# An antibody Fv against an actinomycete Rieske protein

A glutamate on one loop of the target sits in a cluster of light-chain side chains, and it is the most distinctive residue of this site. The target is a Rieske (2Fe-2S) protein from Actinomycetes, possibly a single domain of it, and the binder is an antibody Fv. All structures and binding outcomes here are computed predictions, not measurements.

Target sequence: MPLGWHDLCPLKDLPEGRPVARRLGYIQLFVLRQGDGVTVLADRCPHLAGPLHQGRLVMEDGEACVVCPWHSSTFRLADGSVKHGPATAPAPVFETRIRRDGTIQVRPGLT

Starting Fv: VH: QVQLVQSGAEVKKPGASVKVSCKASGYTFTNYFIHWVRQAPGQGLEYMGWIDTSDGDTNYAQKFQGRVTMTRDTSISTVYMEVRRLRSDDTAVYYCATLLDLNSVWGQGTLVTVSS VL: DIVMTQSPSSLSASVGDRVTITCRASQNIGNSLHWYQHEPGKAPKLLIYAADNLAGGVTSRFSGSGSGTDFTLTISTLQPEDFATYYCLQSYDLLYTFGGGTKVDIK

Modelled complex:
Amino acid sequence: MPLGWHDLCPLKDLPEGRPVARRLGYIQLFVLRQGDGVTVLADRCPHLAGPLHQGRLVMEDGEACVVCPWHSSTFRLADGSVKHGPATAPAPVFETRIRRDGTIQVRPGLT
Amino acid sequence: QVQLVQSGAEVKKPGASVKVSCKASGYTFTNYFIHWVRQAPGQGLEYMGWIDTSDGDTNYAQKFQGRVTMTRDTSISTVYMEVRRLRSDDTAVYYCATLLDLNSVWGQGTLVTVSS
Amino acid sequence: DIVMTQSPSSLSASVGDRVTITCRASQNIGNSLHWYQHEPGKAPKLLIYAADNLAGGVTSRFSGSGSGTDFTLTISTLQPEDFATYYCLQSYDLLYTFGGGTKVDIK
Repeated sequence: MPLGWHDLCPLKDLPEGRPVARRLGYIQLFVLRQGDGVTVLADRCPHLAGPLHQGRLVMEDGEACVVCPWHSSTFRLADGSVKHGPATAPAPVFETRIRRDGTIQVRPGLT
Repeated sequence: QVQLVQSGAEVKKPGASVKVSCKASGYTFTNYFIHWVRQAPGQGLEYMGWIDTSDGDTNYAQKFQGRVTMTRDTSISTVYMEVRRLRSDDTAVYYCATLLDLNSVWGQGTLVTVSS
Repeated sequence: DIVMTQSPSSLSASVGDRVTITCRASQNIGNSLHWYQHEPGKAPKLLIYAADNLAGGVTSRFSGSGSGTDFTLTISTLQPEDFATYYCLQSYDLLYTFGGGTKVDIK
């Protein structure tokens, strides 16, 4: 994926607090709007490609996490790191920004 | 502790300007927008606009377009909201807030009185 | 702008009453509707986030429901501290708007 910013979708297309899937080219993304912030991860669980956007959001030890619906691998929303297996690799994270016209842009994160 | 602390009350004459400050603490200032909301006496809450503290981008409600300017200084975690060409109907309590973020943190409010 | 119409504008109720307040949006806003309580002399307080999620530190006497254009705030058993003005806020796009408010007074 090119390292620059890519248009994802208008902010108004995202429900508050409920993750959805969005496609950027050939990549499916987990997208979560919480107020003025947007969290974007690769949607395919690194374990066996389960759809993270269908997972359960939980708070564990003060950390917001998503639990994959297939085998319960658990990832921190902040950085995609594994909280609980069976996954051993982190979920890839995307940086986000919101433009004045409401367009959400994403680019690959370093992790 | 997450806090927004605003500058003190102001009394202005019609035609003047007012600049209210809002200092944030207890969180990463550039991670969240700051919104401004006002309430005139006997009236409801009125949304004014937001500033993106990360890059200084702004968006104002139509009623305030052309009269309101929001700026920020990231070195002191502070947002400023200026209203120009004040009228008596600009008399209100002005709030800064995260609005939806951080379980909705609000400043204490700044009373601006515009009297002829 | 998206117009938010609150009903009623005011009501009188007794401690212990069930209170229902409605908010109607001028267009479909999904679940992007939030409820605030505003007591005189204090800053507003978030009660309900995203139509039906209770905000942190808020008593479960408050609940929200609805989606699209029609939304409801319910206070199951009104307490003395609940006499305040209630506002809905839409966040569907970046131009947020409040409803006109509903004042809840002692009967």

Numbering runs sequentially along each chain, not by an antibody scheme. The glutamate is target E16, surrounded by light-chain N31, H34, Y49, A50 and S91. Target D36, on another loop, meets heavy-chain F33 and H35, with heavy-chain D101 nearby. Heavy-chain D57 forms a salt bridge with target R100, and CDR-L3 rests on the target's helical L11 and K12. Each mutant is compared with the parent, meaning the best design so far.

## Heavy-chain N31K

Here's what N31K does in the model: it raises affinity by a large margin, and the mutant becomes the parent. Neither side chain at this CDR-H1 position holds a steady contact with the target. Elsewhere, the heavy-chain F33 backbone gains a hydrogen bond to target D36, and light-chain Y49 trades its bond to the target G35 backbone for bonding and packing at G17. Added positive charge may suit this acidic patch, but no direct contact explains the gain.

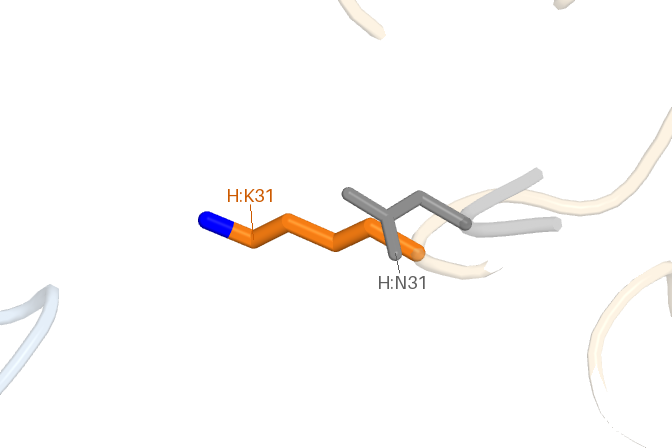
Heavy-chain N31K, with no target residue near enough to draw; close-ups show the old side chain in gray, the new in orange and target residues in blue. Dashes in these pictures mark polar contacts in a single prediction; the description keeps to bonds found in a majority of the models.

## Heavy-chain T58E with light-chain H34L/D93Y

The predicted outcome of these swaps is a large loss of binding. In the parent, the heavy-chain T58 backbone bonds to target R100, light-chain H34 packs against E16, and light-chain D93 grazes K12. The mutant has no reliable pose, so its contacts cannot be read, and no single swap can be blamed.

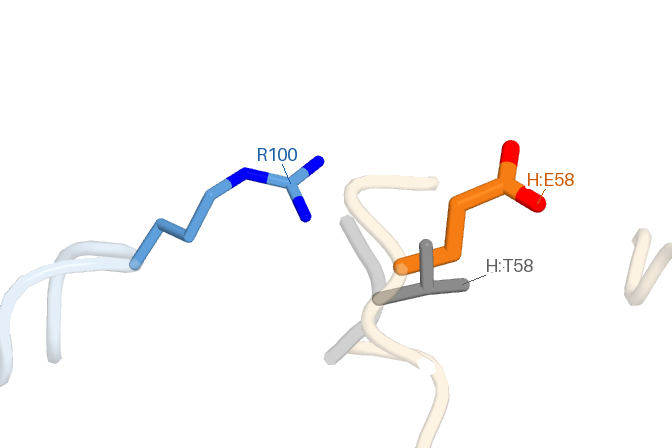
Heavy-chain T58E beside target R100.

## Heavy-chain D101P

One would expect D101P to bind more tightly than the parent, and it is carried forward. The CDR-H3 aspartate sat close to target D36, like charge against like. Proline only brushes target Q34 and D36, while heavy-chain Y32 now packs against G37. Relief of repulsion is the likely benefit, though proline may also steady the loop.

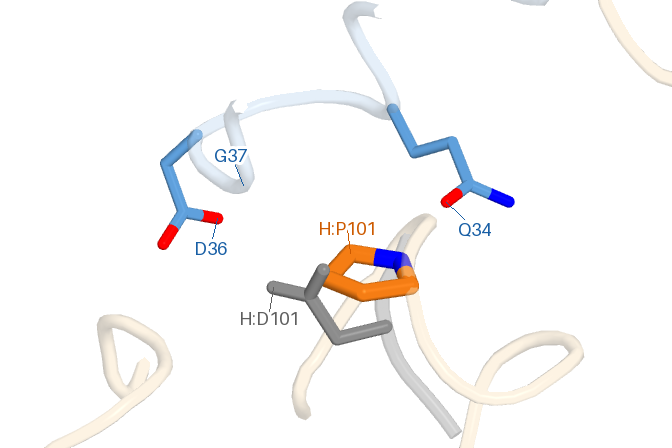
Heavy-chain D101P with target Q34, D36 and G37.

## Light-chain Y92M

With Y92M installed, the Fv is predicted to be an inferior binder. The CDR-L3 tyrosine packs against target K12 and bonds through its backbone to R33, whereas methionine hardly reaches either. Light-chain Y49 also loses its hold on target E16 and its bond to G17. A flat ring probably supports the lysine's aliphatic stem better than a flexible chain does.

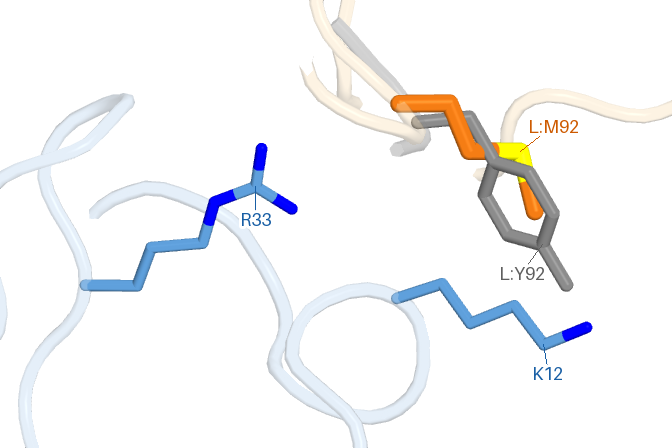
Light-chain Y92M with target K12 and R33.

## Heavy-chain F33W/L100Q with light-chain Y96W

These swaps on the target: a probable wash, so the parent stays. Heavy-chain W33 keeps the D36 contacts and reaches target I98. Heavy-chain Q100 trades packing on G35 for a hydrogen bond to D36, and light-chain W96 presses on G35 and D36, which the tyrosine only skimmed. However, heavy-chain Y32 leaves target G37 and light-chain L94 leaves L11. Gains and losses may be cancelling.

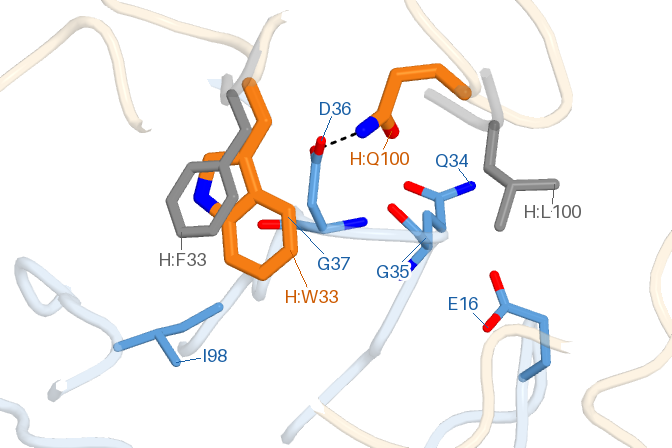
Heavy-chain F33W/L100Q with target E16, Q34, G35, D36, G37 and I98.

## Heavy-chain L100Y/P101A with light-chain H34Y

Here's what this trio does to predicted affinity: it lowers it sharply. Heavy-chain Y100 packs on target Q34 instead of G35, and A101 makes no steady contact. Light-chain Y34 bonds to target E16 and the G35 backbone, but light-chain Y49 loses E16 and its bond to G17. The new tyrosine may displace the old one, though the swaps cannot be separated.

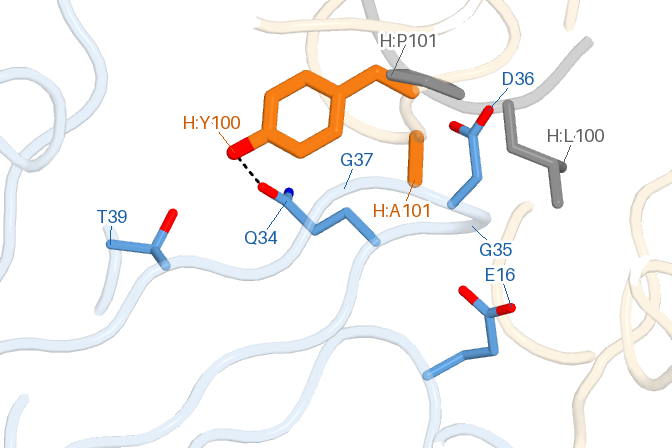
Heavy-chain L100Y/P101A with target E16, Q34, G35, D36, G37 and T39.

## Heavy-chain F33K

The computed outcome of F33K is a large loss. Lysine still lies against target D36, but forms no salt bridge, and the backbone hydrogen bond disappears. Heavy-chain Y32 and L100 lose their packing on target G37 and G35. An opposite charge seems a poor substitute for the ring's shape.

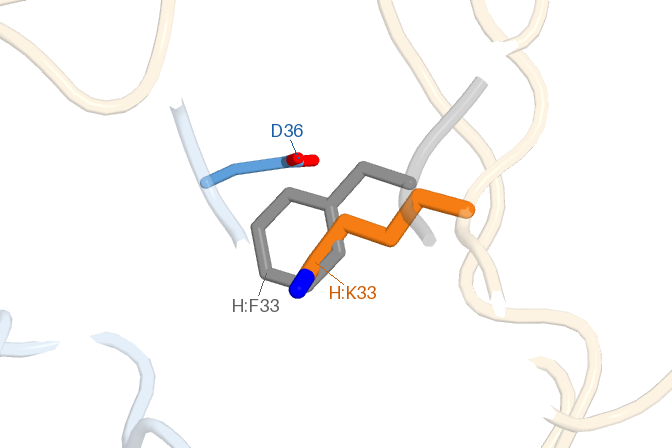
Heavy-chain F33K beside target D36.

## Heavy-chain F33V with light-chain N31H/Y96D

One would expect this mutant to bind far more weakly than the parent. It alters heavy-chain F33 on target D36, light-chain N31 on the E16 backbone, and light-chain Y96 at the edge of R33, G35 and D36. The model finds no convincing pose. A new carboxylate near D36 could be repulsive, but any of the swaps might be responsible.

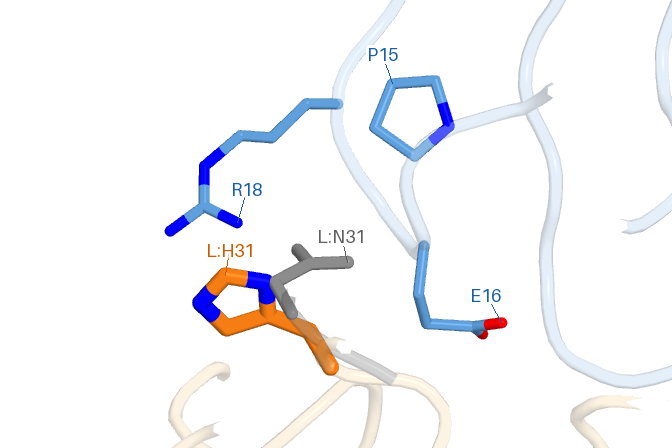
Light-chain N31H with target P15, E16 and R18.

## Light-chain L94Q

With L94Q installed, the Fv is modelled as a much poorer binder. Leucine packs on the target's hydrophobic L11 and I98, while glutamine turns to bond with the R99 and R100 backbone. Light-chain Y49 meanwhile loses target E16 and its bond to G17. In this parent, the new polar contacts apparently cannot repay the lost packing.

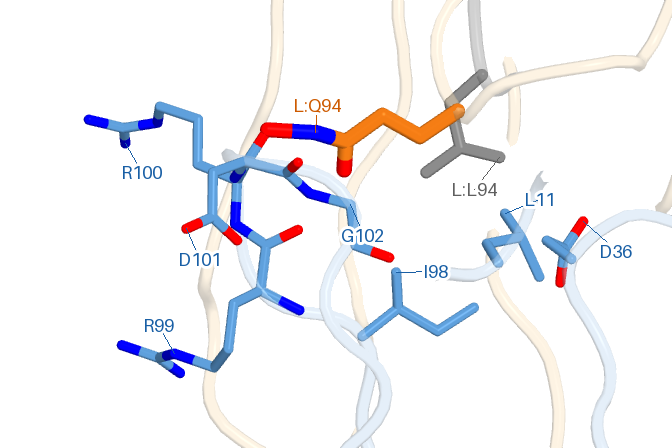
Light-chain L94Q with target L11, D36 and I98 through G102.

## Light-chain Y49L

Y49L on the target: probable impairment, and a large one. This framework tyrosine bonds to target E16 and the G17 and R33 backbone, and packs on E16 and G17. Leucine keeps no steady contact at all, presumably because it lacks both the reach and the hydroxyl.

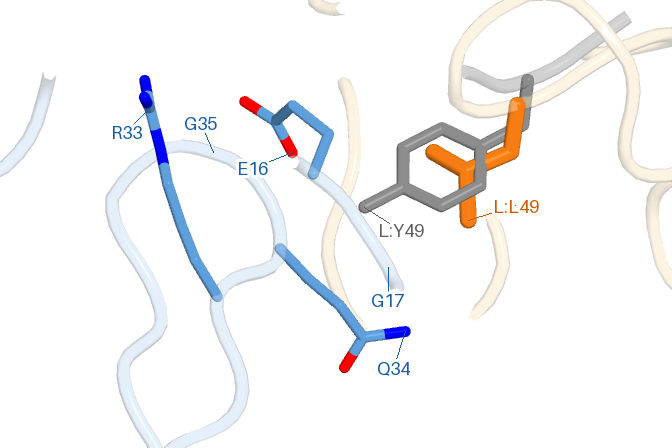
Light-chain Y49L with target E16, G17, R33, Q34 and G35.

## Light-chain Y96S

Here's what Y96S does in the model: it lowers affinity severely. The tyrosine only skims target R33, G35 and D36, and serine loses even that. Heavy-chain L100 also comes off target G35, and light-chain Y49 off E16. The ring may matter as a buttress where the two variable domains meet.

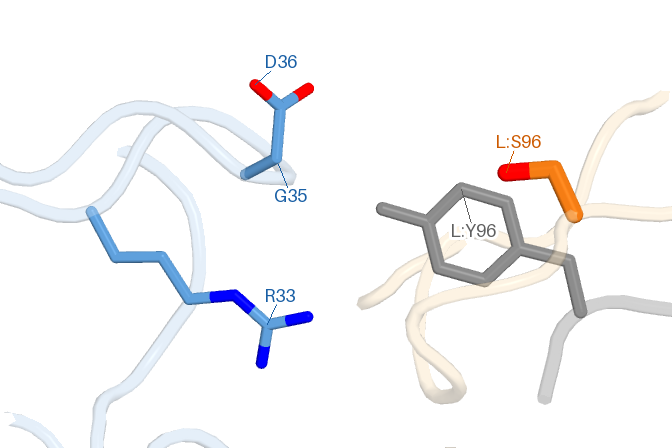
Light-chain Y96S with target R33, G35 and D36.

## Heavy-chain F33I

The predicted outcome of F33I is a large drop in binding. Isoleucine still packs on target D36 but loses the backbone bond. Heavy-chain Y32 leaves target G37 and light-chain Y49 loosens, despite some new packing elsewhere. Hydrophobicity alone seems insufficient here.

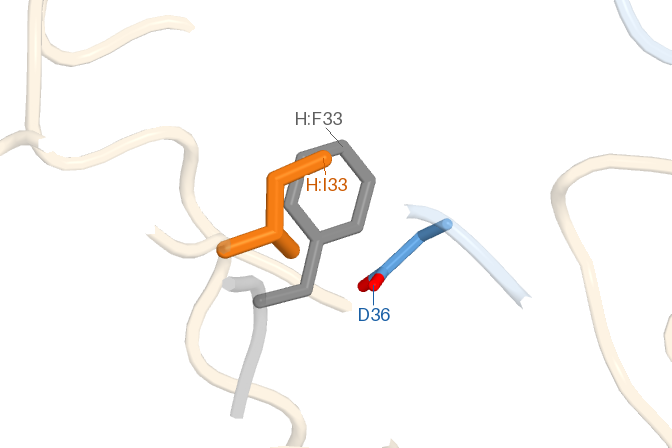
Heavy-chain F33I beside target D36.

## Heavy-chain F33L

One would expect F33L to bind far more weakly than the parent. Leucine keeps both the backbone bond and the packing on target D36, so the contacts do not explain the loss. Taken with lysine and isoleucine, it suggests that the position needs a broad aromatic face.

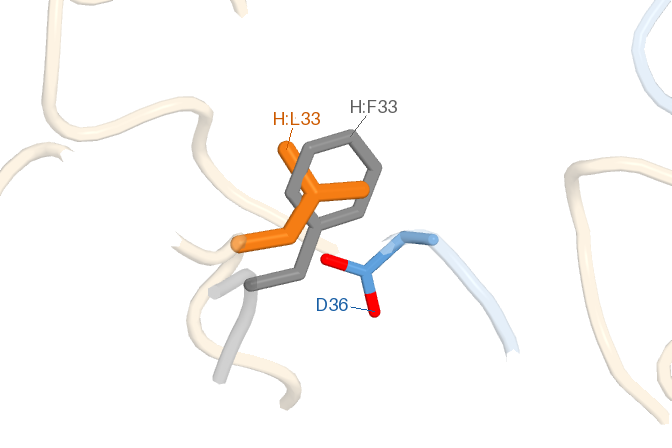
Heavy-chain F33L beside target D36.

## Light-chain Y96Q

With Y96Q installed, the Fv is predicted to be a weaker binder. Glutamine gives up the tyrosine's faint contacts, and light-chain Y49 again releases target E16. A new salt bridge from light-chain D93 to target K12 and a bond from heavy-chain K31 to the target A78 backbone do not compensate. The loss is milder than with serine, perhaps because glutamine fills more space.

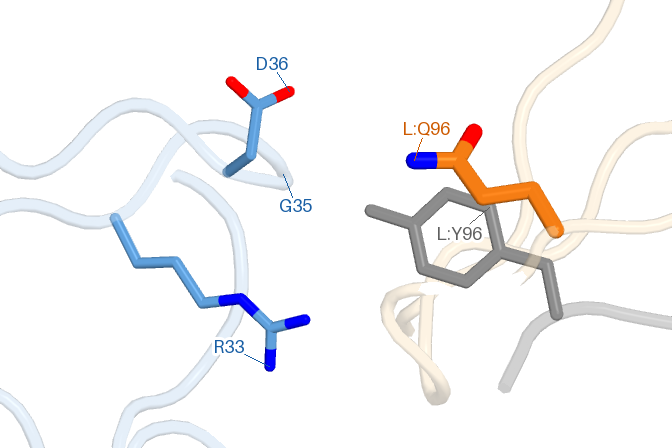
Light-chain Y96Q with target R33, G35 and D36.

## Heavy-chain Y32A

Y32A on the target: probable severe impairment. Alanine cannot reach target G37, where the ring lay. The bond from heavy-chain F33 to D36 goes too, as do heavy-chain L100's packing on G35 and light-chain Y49's bond to E16. Glycine leaves its backbone exposed, and a ring lying against it plausibly helps seat the whole loop.

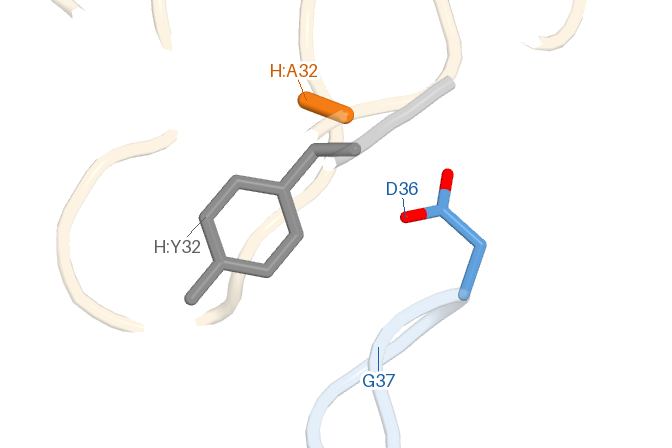
Heavy-chain Y32A with target D36 and G37.

## Light-chain A50D

Here's what A50D does to computed affinity: it lowers it greatly. The small CDR-L2 alanine packs against target E16. Aspartate touches both E16 and G17, while light-chain Y49 loses its bonds to them. The likely cause is a carboxylate crowded against the target's own.

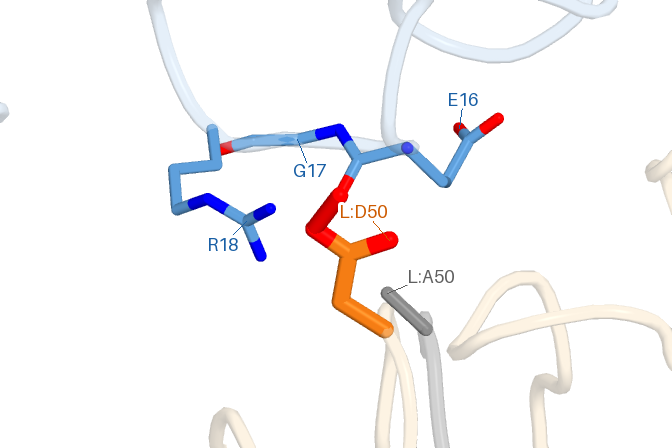
Light-chain A50D with target E16, G17 and R18.

## Heavy-chain F33W/N103S with light-chain N53T

The predicted outcome of these swaps is an improvement, and all three pass into the parent. Heavy-chain W33 keeps the D36 contacts and adds target I98. Heavy-chain 103 and light-chain 53 make no steady target contact before or after. Light-chain Y49 gains packing on target Q34, and light-chain L94 shifts from L11 to G102. The larger ring is a tempting explanation, but F33W is never tested alone, and with other partners it was a wash.

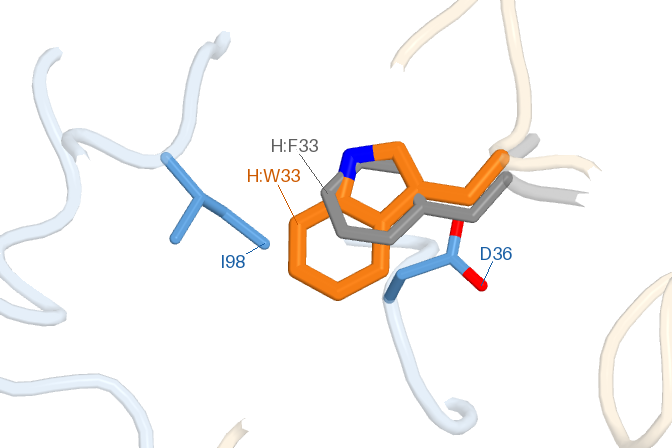
Heavy-chain F33W with target D36 and I98.

## Light-chain L94Q alongside heavy-chain W33

One would expect this L94Q mutant to bind about as tightly as the parent, which stays. Glutamine keeps leucine's packing on target G102 and bonds to the R100 backbone, while light-chain Y92 regains its backbone bond to R33. The swap was costly earlier, but leucine has since left target L11 and I98, so there is probably less hydrophobic contact to lose.

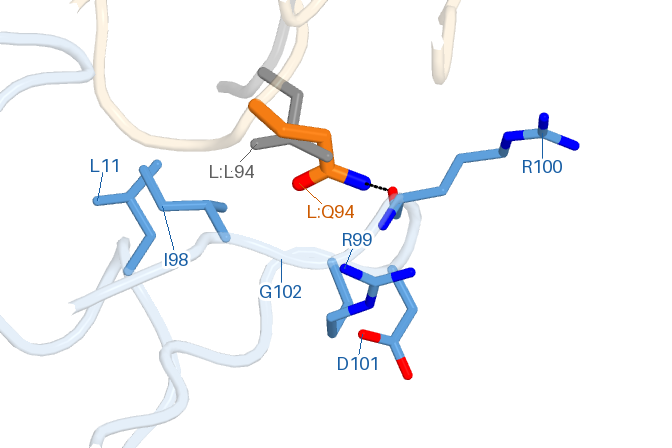
Light-chain L94Q with target L11 and I98 through G102.

## What this target wants from a binder

The best design carries heavy-chain N31K/F33W/D101P/N103S and light-chain N53T. It is predicted to bind far better than the starting Fv, with a confidently modelled interface.

Final Fv: VH: QVQLVQSGAEVKKPGASVKVSCKASGYTFTKYWIHWVRQAPGQGLEYMGWIDTSDGDTNYAQKFQGRVTMTRDTSISTVYMEVRRLRSDDTAVYYCATLLPLSSVWGQGTLVTVSS VL: DIVMTQSPSSLSASVGDRVTITCRASQNIGNSLHWYQHEPGKAPKLLIYAADTLAGGVTSRFSGSGSGTDFTLTISTLQPEDFATYYCLQSYDLLYTFGGGTKVDIK

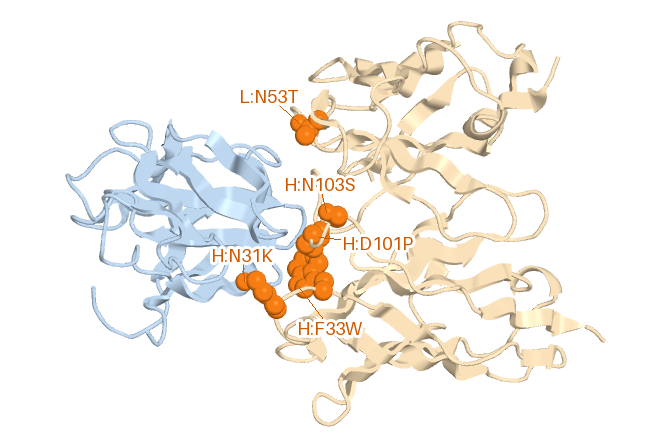
The final complex, with the target in pale blue, the binder in pale orange and side chains that differ from the start as orange spheres.

Around target E16, the predictions favor tyrosine at light-chain 49 and a small, uncharged residue at light-chain 50, with light-chain N31, H34 and S91 completing the pocket. Many weaker mutants loosen Y49, even from a distance.

Along target G35 to G37, they favor aromatic rings at heavy-chain 32 and 33, with phenylalanine or tryptophan at the latter, and a bulky ring at light-chain 96. Heavy-chain H35 bonds to D36 and L100 covers G35. Proline is preferred over aspartate at heavy-chain 101, and lysine over asparagine at heavy-chain 31.

At the edges, light-chain Y92 suits target K12, and light-chain 94 seems to need leucine only while it rests on L11 and I98. Salt bridges join heavy-chain D57 to target R100 and light-chain D52 to R18, though neither is tested by a swap.

The predictions argue against placing carboxylates beside E16 or D36, replacing the interface rings with small or aliphatic side chains, and assuming that an added hydrogen bond means tighter binding.